How does an antibody grip a surface where greasy side chains lie right beside acidic ones? That was the problem posed by ribonuclease P/MRP protein subunit POP5 from Entamoeba, at a site built mostly of helix and loop. Covering hydrocarbon usually pays, but stripping water from a charge has a cost. All structures and effects here came from computation, and none from experiment.

The target sequence was: MVRVKSRYLLIHAVPSGIGEPIDIAKGEFQTLIVAGVRQLYGIFGAGCCLKTGIIYTNWLKTGIVIIKCRFERLNMIKTTMKYFGSERLPFPFKMNVVHVSGTIRSCKREAIKYDSRATF

The starting antibody Fv was: VH: QVQLVQSGAEVKKPGASVKVSCKAFGYTFIKYSIHWVRQAPGQGLEWVGWIYIIIGLINYAQKFQGRVTMTRDTSISTAYMELSRLRSDDTAVYYCARARTLMSELDIWGQGTMVTVSS VL: DIQMTQSPSSVSASVGDRVTIACRASESVEGFLNWYQQRPGKAPQLLIYAADKLQSGVPSRFSGSGSGTDFTLTINSLQPEDFATYYCQQSYSLDSTFGGGTKLEIK

Co-folded model of the target and the binder:
Amino acid sequence: MVRVKSRYLLIHAVPSGIGEPIDIAKGEFQTLIVAGVRQLYGIFGAGCCLKTGIIYTNWLKTGIVIIKCRFERLNMIKTTMKYFGSERLPFPFKMNVVHVSGTIRSCKREAIKYDSRATF
Amino acid sequence: QVQLVQSGAEVKKPGASVKVSCKAFGYTFIKYSIHWVRQAPGQGLEWVGWIYIIIGLINYAQKFQGRVTMTRDTSISTAYMELSRLRSDDTAVYYCARARTLMSELDIWGQGTMVTVSS
Amino acid sequence: DIQMTQSPSSVSASVGDRVTIACRASESVEGFLNWYQQRPGKAPQLLIYAADKLQSGVPSRFSGSGSGTDFTLTINSLQPEDFATYYCQQSYSLDSTFGGGTKLEIK
């Protein structure tokens, strides 16, 4: 059996729009990631991102977000995050990837420094 | 000054199509999504679908699949909803409304467009 | 689809009264619940988003609470302009749905 390598991205989302901060459902954010990949890499690239998992979000208070992706998709996802909040990918947050790890434990440890609720 | 202005009332016969426009003013149109919501006389609000403007990504309520088309023209900051094969129970006020993402709160609403379907 | 059930369907009240309107989702929507006010002949207007956040310009007599499946809109000290129909809406699923509405009438 082929071992699937996963990566966890710790993201600090910073509001980039005018108005009140918004909360974003995990399913909505997953769809936005796919839409962003489609914008940058076309429909084929978007199909490759179906296994992206949304582990944790705190949009309103800390802006801490944790996602899980396959290792082979890591660079595509990181690049897509860099364009969030730009004219190319309008979104009310700029998405700063602040830590990448092969284990959820390491990602959790780093996230607690920003968000005490990230003990999941 | 942020507002959505919709096209005027329409009277249609069963089997026809209607296309309602929704023009945005006072904000950057491509940064938002547009939702369409309808309200039959004396009834509640019914969600029809949304369009994410920058890329034209759409999602329709299952009830309207195959009969509704949502489009936009970014050069004139205008969204459109077309409903085909009209029936008498499609008689309603059709609203467009703005959201910051695909599924955020609807913070700005158009004035509504009455569509009447009668023989 | 996530079904949204509002209760009561109508309520009669006097100026100064406290009114509570309930909204129940058929499955958890977490905190993704919004409230709208619609005056007769007018488009709806956003009151509350994310279950308990007041939209800019909404008077503090309005409040929202709840999470998961059970949500409440409360109006403290009703004013004449508050007689309207109120709708809840879940924005958790990509296929959004509204509650059936609660009509608030003057007694």

The prefixes H: and L: mark the antibody's heavy and light chains, target residues carry no prefix, and numbering is sequential along each chain.

At the outset, CDR-H3 held E28 through hydrogen bonds from H:T101 and the backbones of H:L102 and H:M103. CDR-H2 covered L32, A35, Q39 and P90, while L:F32 lay against D23, I24 and A25. Each variant was built on and compared with the best design so far, which we call the reference.

The first variant, H:I55L/H:L57V/H:R100P/L:Y92W, was predicted to weaken binding greatly. H:I55 had rested against A35 and Q39, L:Y92 had touched A25, and H:R100 had hydrogen-bonded to the E20 backbone. Proline may have distorted CDR-H3, but with four replacements and no reliable pose, the cause stayed open.

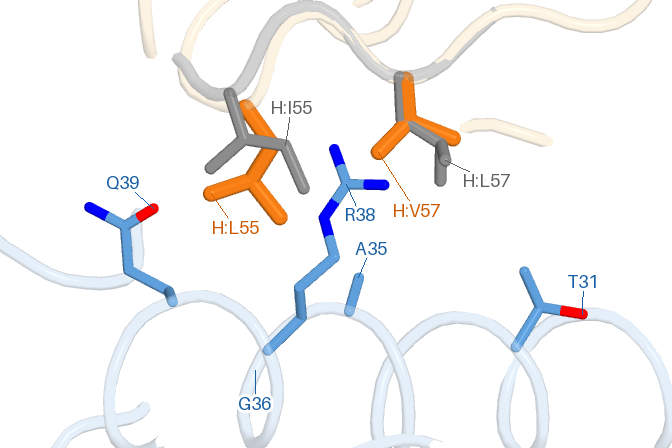
H:I55L/H:L57V is overlaid on the reference pose near A35, R38 and Q39, with old side chains gray, new ones orange and target residues blue. The close-ups each come from a single predicted structure, whose polar contacts are dashed; the text follows the consensus of the predictions, so the two can differ.

H:R100K alone also gave much weaker predicted binding. Arginine had reached both the E20 backbone and I22. Lysine kept the charge on a shorter side chain, yet the antibody could no longer be placed with confidence, leaving no new contacts to explain the loss.

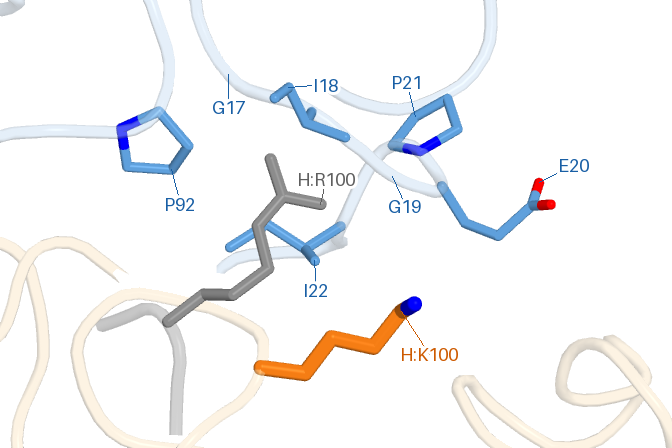
H:R100K is overlaid on the reference pose beside E20 and I22.

With H:I54F/H:L102T/H:M103R/L:F32K, predicted binding weakened sharply. The original residues had supplied nonpolar contact with P90, the helix around E28, and the stretch from D23 to A25. Making three of them polar plausibly undermined that packing, although no dependable pose emerged to show it.

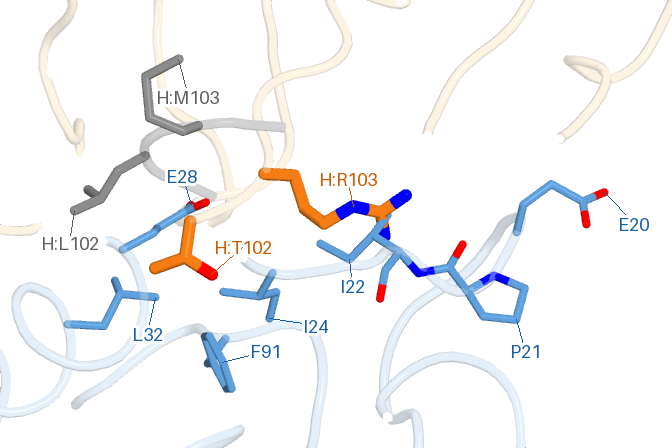
H:L102T/H:M103R is laid onto the reference pose near I24, E28 and L32.

Next came H:I54F/H:R100L/L:F32S/L:Y49V, which was predicted to weaken binding severely. The framework residue L:Y49 had only grazed E20, whereas L:F32 had covered three loop residues, a large area for serine to fill. The binding geometry was uncertain, and no single replacement could be blamed.

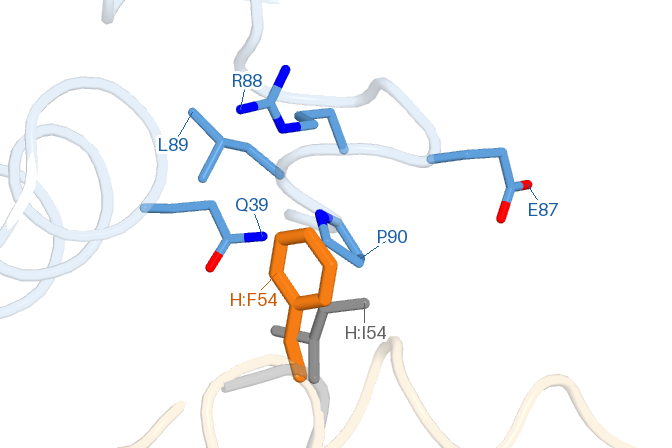
H:I54F is superimposed on the reference pose near L89 and P90.

A large predicted weakening followed H:R100F/L:K53I. L:K53 had scarcely reached L60, so the ring replacing arginine beside E20 and I22 seemed the likelier cause. Without a trustworthy pose, that remained an inference.

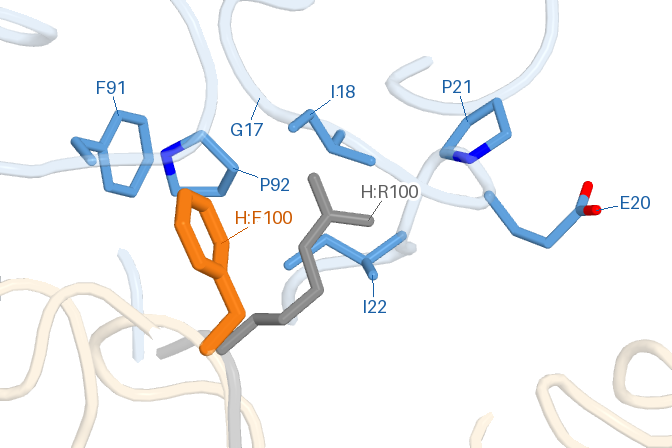
H:R100F is laid onto the reference pose beside E20, I22 and P92.

H:I55M/H:T101L was predicted to strengthen binding. Threonine had bonded to E28 and touched P92; leucine instead nestled among I22, I24, L32, F91 and P92. Filling this hydrophobic patch probably outweighed losing both that bond and the one from H:R100 to E20. H:M55 kept A35 but left Q39, and its contribution could not be separated. The pair became the reference.

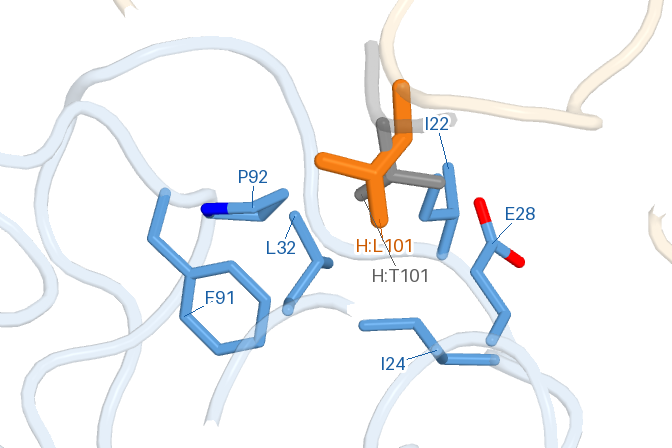
H:T101L is shown among I22, I24, E28, L32, F91 and P92.

For H:L101R/H:M103Y, the prediction was far weaker binding. No convincing pose was found, but arginine would have brought a charge into leucine's oily surroundings. Tyrosine might also have disturbed the backbone bond from H:M103 to E28.

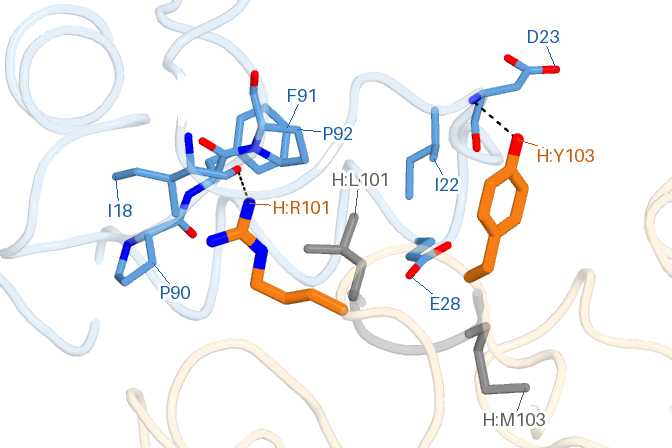
H:L101R/H:M103Y is shown with I22, E28, F91 and P92.

L:K53R left predicted binding essentially unchanged. Neither side chain made a lasting target contact from this CDR-L2 position, and the reference kept its lysine.

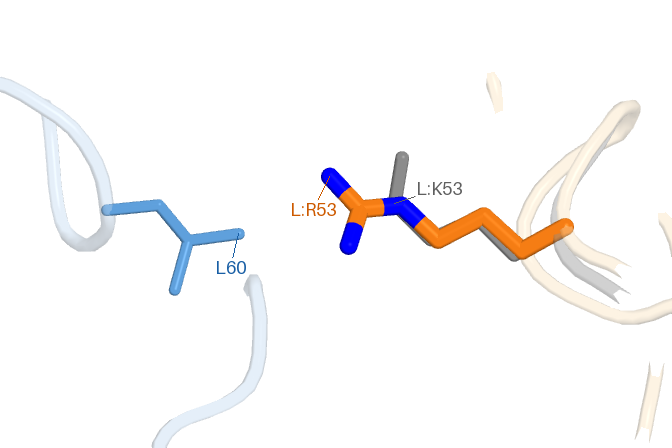
L:K53R is shown near L60.

H:K31I/H:L57Y was predicted to weaken binding considerably. In CDR-H1, H:K31 had brushed P90, while H:L57 had skimmed T31 and A35. Now the antibody shifted: isoleucine met L32, tyrosine found no consistent partner, and H:L101 lost I22. The new nonpolar contact apparently came with a poorer overall fit.

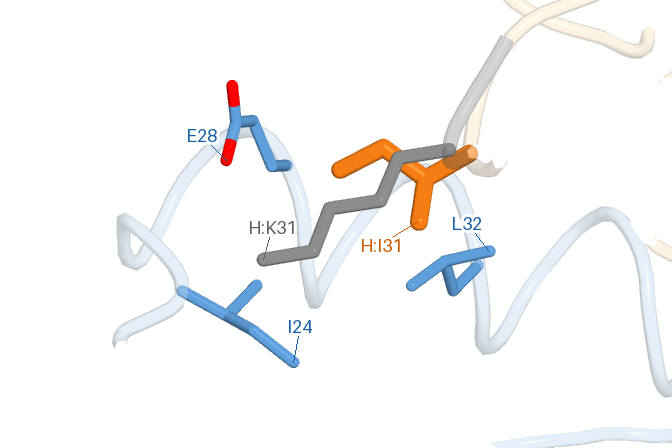
H:K31I is shown near I24, E28 and L32, with the earlier binder laid onto the new pose.

The single replacement H:E105P strengthened predicted binding and was carried forward. Neither residue held a steady contact with the target, so the effect was presumably indirect. Proline may have stiffened CDR-H3, or removing a negative charge may have suited this acidic site. Elsewhere, H:Y52 and H:M55 gained F91 as H:L101 lost it, and H:L57 settled against A35.

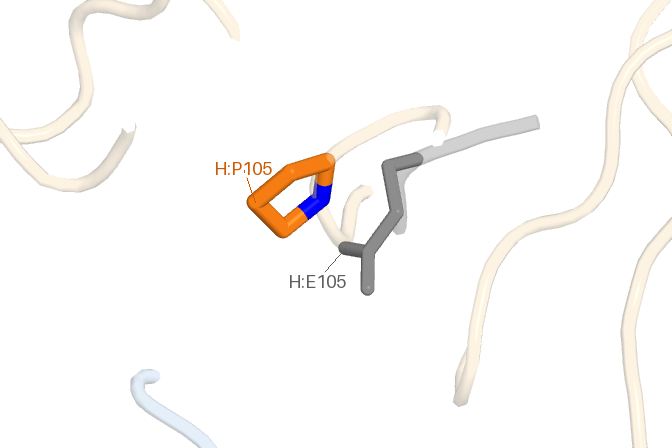
H:E105P is shown with no target residue close enough to draw.

H:I54A/H:M55L/H:R100K/H:L101T brought a steep weakening of predicted binding. The two CDR-H2 residues had covered P90 and F91, and H:R100 had regained its bond to E20. Withdrawing leucine from the hydrophobic patch was a plausible cause, but the complex was too uncertain to confirm it.

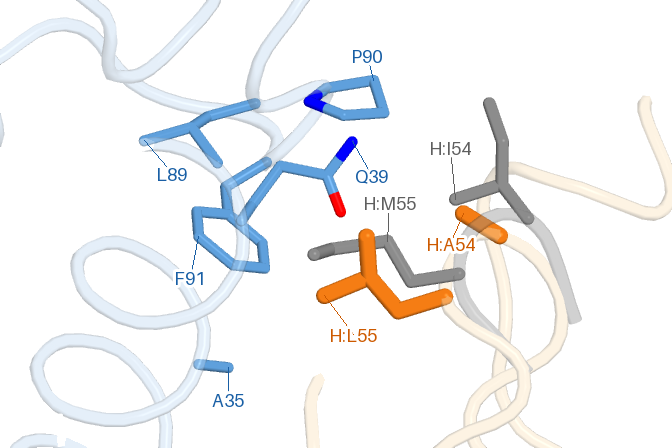
H:I54A/H:M55L is overlaid on the reference pose near A35, P90 and F91.

Binding was likewise predicted to weaken greatly with H:K31Y/H:R100K. H:K31 had no stable contact in this reference, whereas H:R100 touched I18 and I22 and bonded to E20. As with H:R100K alone, no reliable pose resulted, though the tyrosine may have contributed.

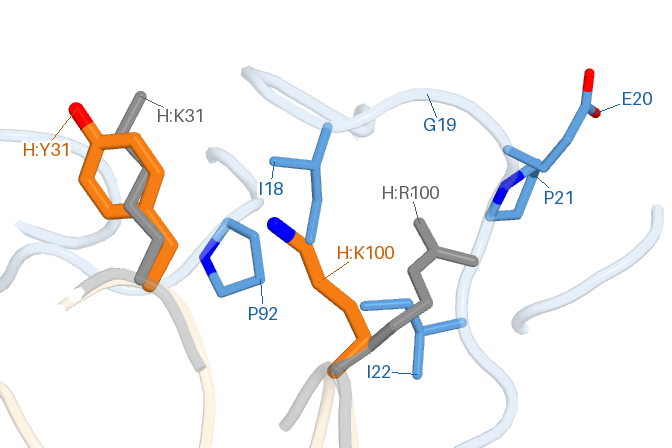
H:K31Y/H:R100K is laid onto the reference pose near I18, E20 and I22.

Then came H:I54A/H:G56D/H:R100K/L:L94N, which was predicted to strengthen binding. In CDR-L3, a leucine that had only skirted the helix became an asparagine hydrogen-bonded to T31, a plausible source of the gain. H:A54 still touched P90, H:M55 added Q39, and H:D56 had no regular partner. H:K100 kept I22 while giving up I18 and the E20 bond. Lysine was therefore acceptable in this company, although the contacts did not explain why. All four replacements entered the reference, with the credit undivided.

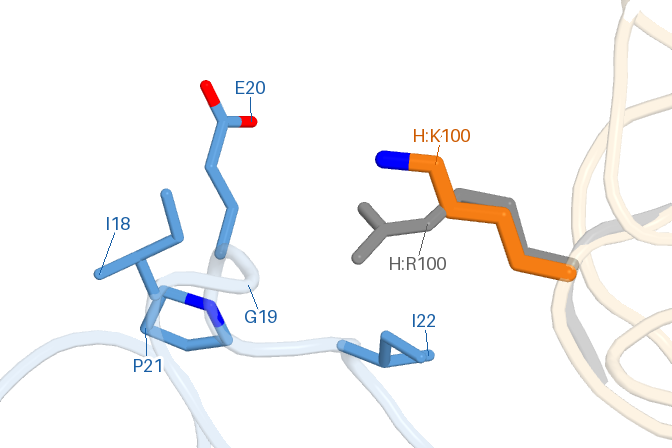
H:R100K is shown beside I18, E20 and I22.

H:M55L made no appreciable difference to predicted binding. Leucine retained Q39 and F91 and exchanged A35 and P90 for L89. Meanwhile H:L101 traded P92 for F91, and L:Y92 closed onto A25. One nonpolar arrangement seemed as good as the other, and methionine stayed.

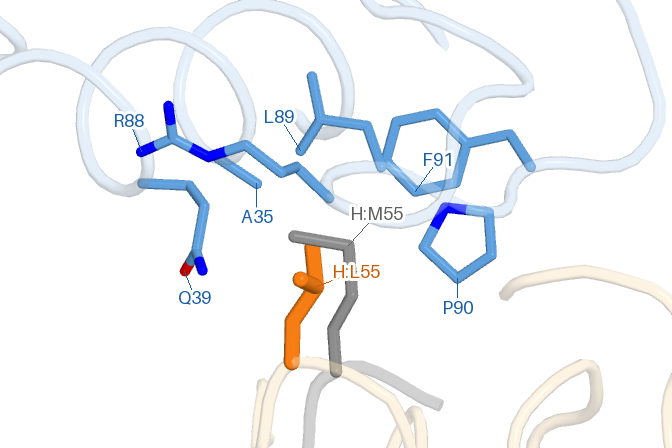
H:M55L is shown among A35, Q39, L89, P90 and F91.

H:L101H was predicted to weaken binding drastically. Leucine had contacted I24, L32 and P92, but histidine reached only I22, and H:M103 lost its backbone bond to E28. This isolated replacement suggested that a flat, polar ring fitted the patch poorly and unsettled the neighboring loop.

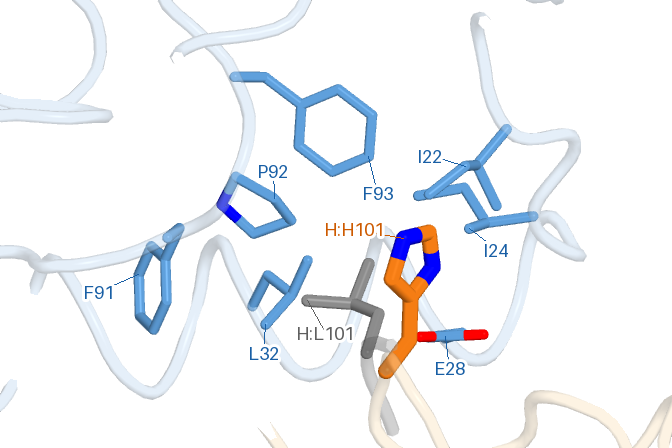
H:L101H is shown with I22, I24, E28, L32 and P92.

With H:Y52V/H:L102H/L:Y92I/L:N94Q, predicted binding became much weaker. Histidine preserved the contacts of H:L102, glutamine still bonded to T31, and L:I92 grazed A25 as tyrosine had. Valine, however, lost both the bond from H:Y52 to the P90 backbone and its contact with F91, and H:M55 slipped off P90. Those losses offered the clearest explanation, though placing histidine against L32 may also have been costly.

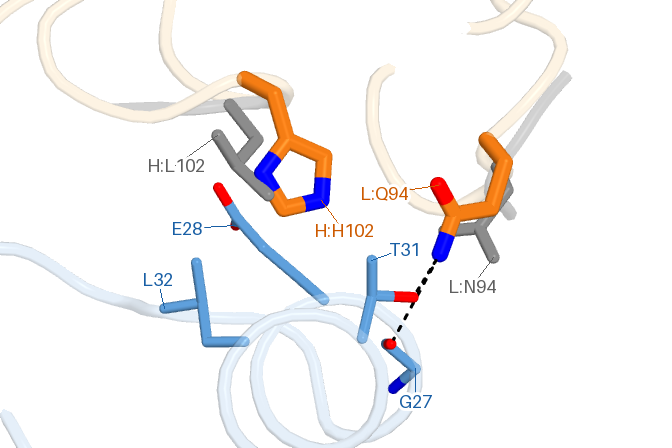
H:L102H/L:N94Q is shown beside G27, E28, T31 and L32.

H:L57D/L:K53R weakened predicted binding. Aspartate gave up leucine's contact with A35 for a salt bridge to R38, while the light-chain position stayed at the fringe of L60. Because L:K53R had earlier been neutral, aspartate was the likelier cause. Perhaps the ion pair could not repay the lost packing and displaced water.

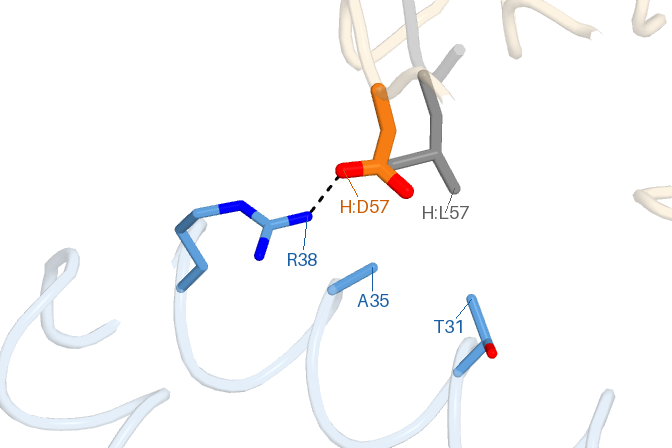
H:L57D is shown near T31, A35 and R38.

The best design overall thus carried H:I54A/H:I55M/H:G56D/H:R100K/H:T101L/H:E105P/L:L94N, and it was predicted to bind far more strongly than the start, with a confidently modelled interface.

Its sequence was: VH: QVQLVQSGAEVKKPGASVKVSCKAFGYTFIKYSIHWVRQAPGQGLEWVGWIYIAMDLINYAQKFQGRVTMTRDTSISTAYMELSRLRSDDTAVYYCARAKLLMSPLDIWGQGTMVTVSS VL: DIQMTQSPSSVSASVGDRVTIACRASESVEGFLNWYQQRPGKAPQLLIYAADKLQSGVPSRFSGSGSGTDFTLTINSLQPEDFATYYCQQSYSNDSTFGGGTKLEIK

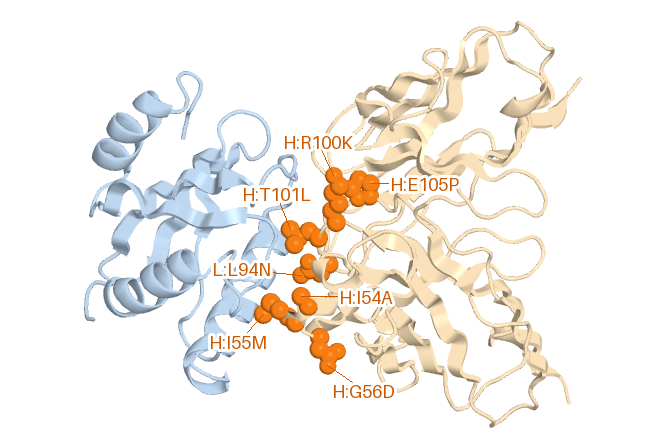
The final complex is shown with the target pale blue, the binder pale orange and the side chains that differ from the start as orange spheres.

So what did this target want? At the center, the predictions favored an aliphatic side chain, H:L101, against I24, L32 and P92, with E28 satisfied by the backbones of H:L102 and H:M103. They also favored H:P105, which helped without steadily touching the target.

Around that center, they favored H:Y52, offering a ring to F91 and a hydrogen bond to the P90 backbone, along with methionine or leucine at H:55 and a nonpolar H:L57 against A35. A small side chain sufficed at H:54. On the light chain, the preferred design kept aromatic L:F32 over D23 to A25 and placed an amide at L:94 beside T31.

The predictions argued against polar or charged residues at H:101 and, less directly, against shrinking H:Y52 or trading the packing of H:L57 for a salt bridge. H:100 called for particular care: every favored design had a long, basic side chain there, but whether lysine could stand in for arginine depended on the replacements that came with it.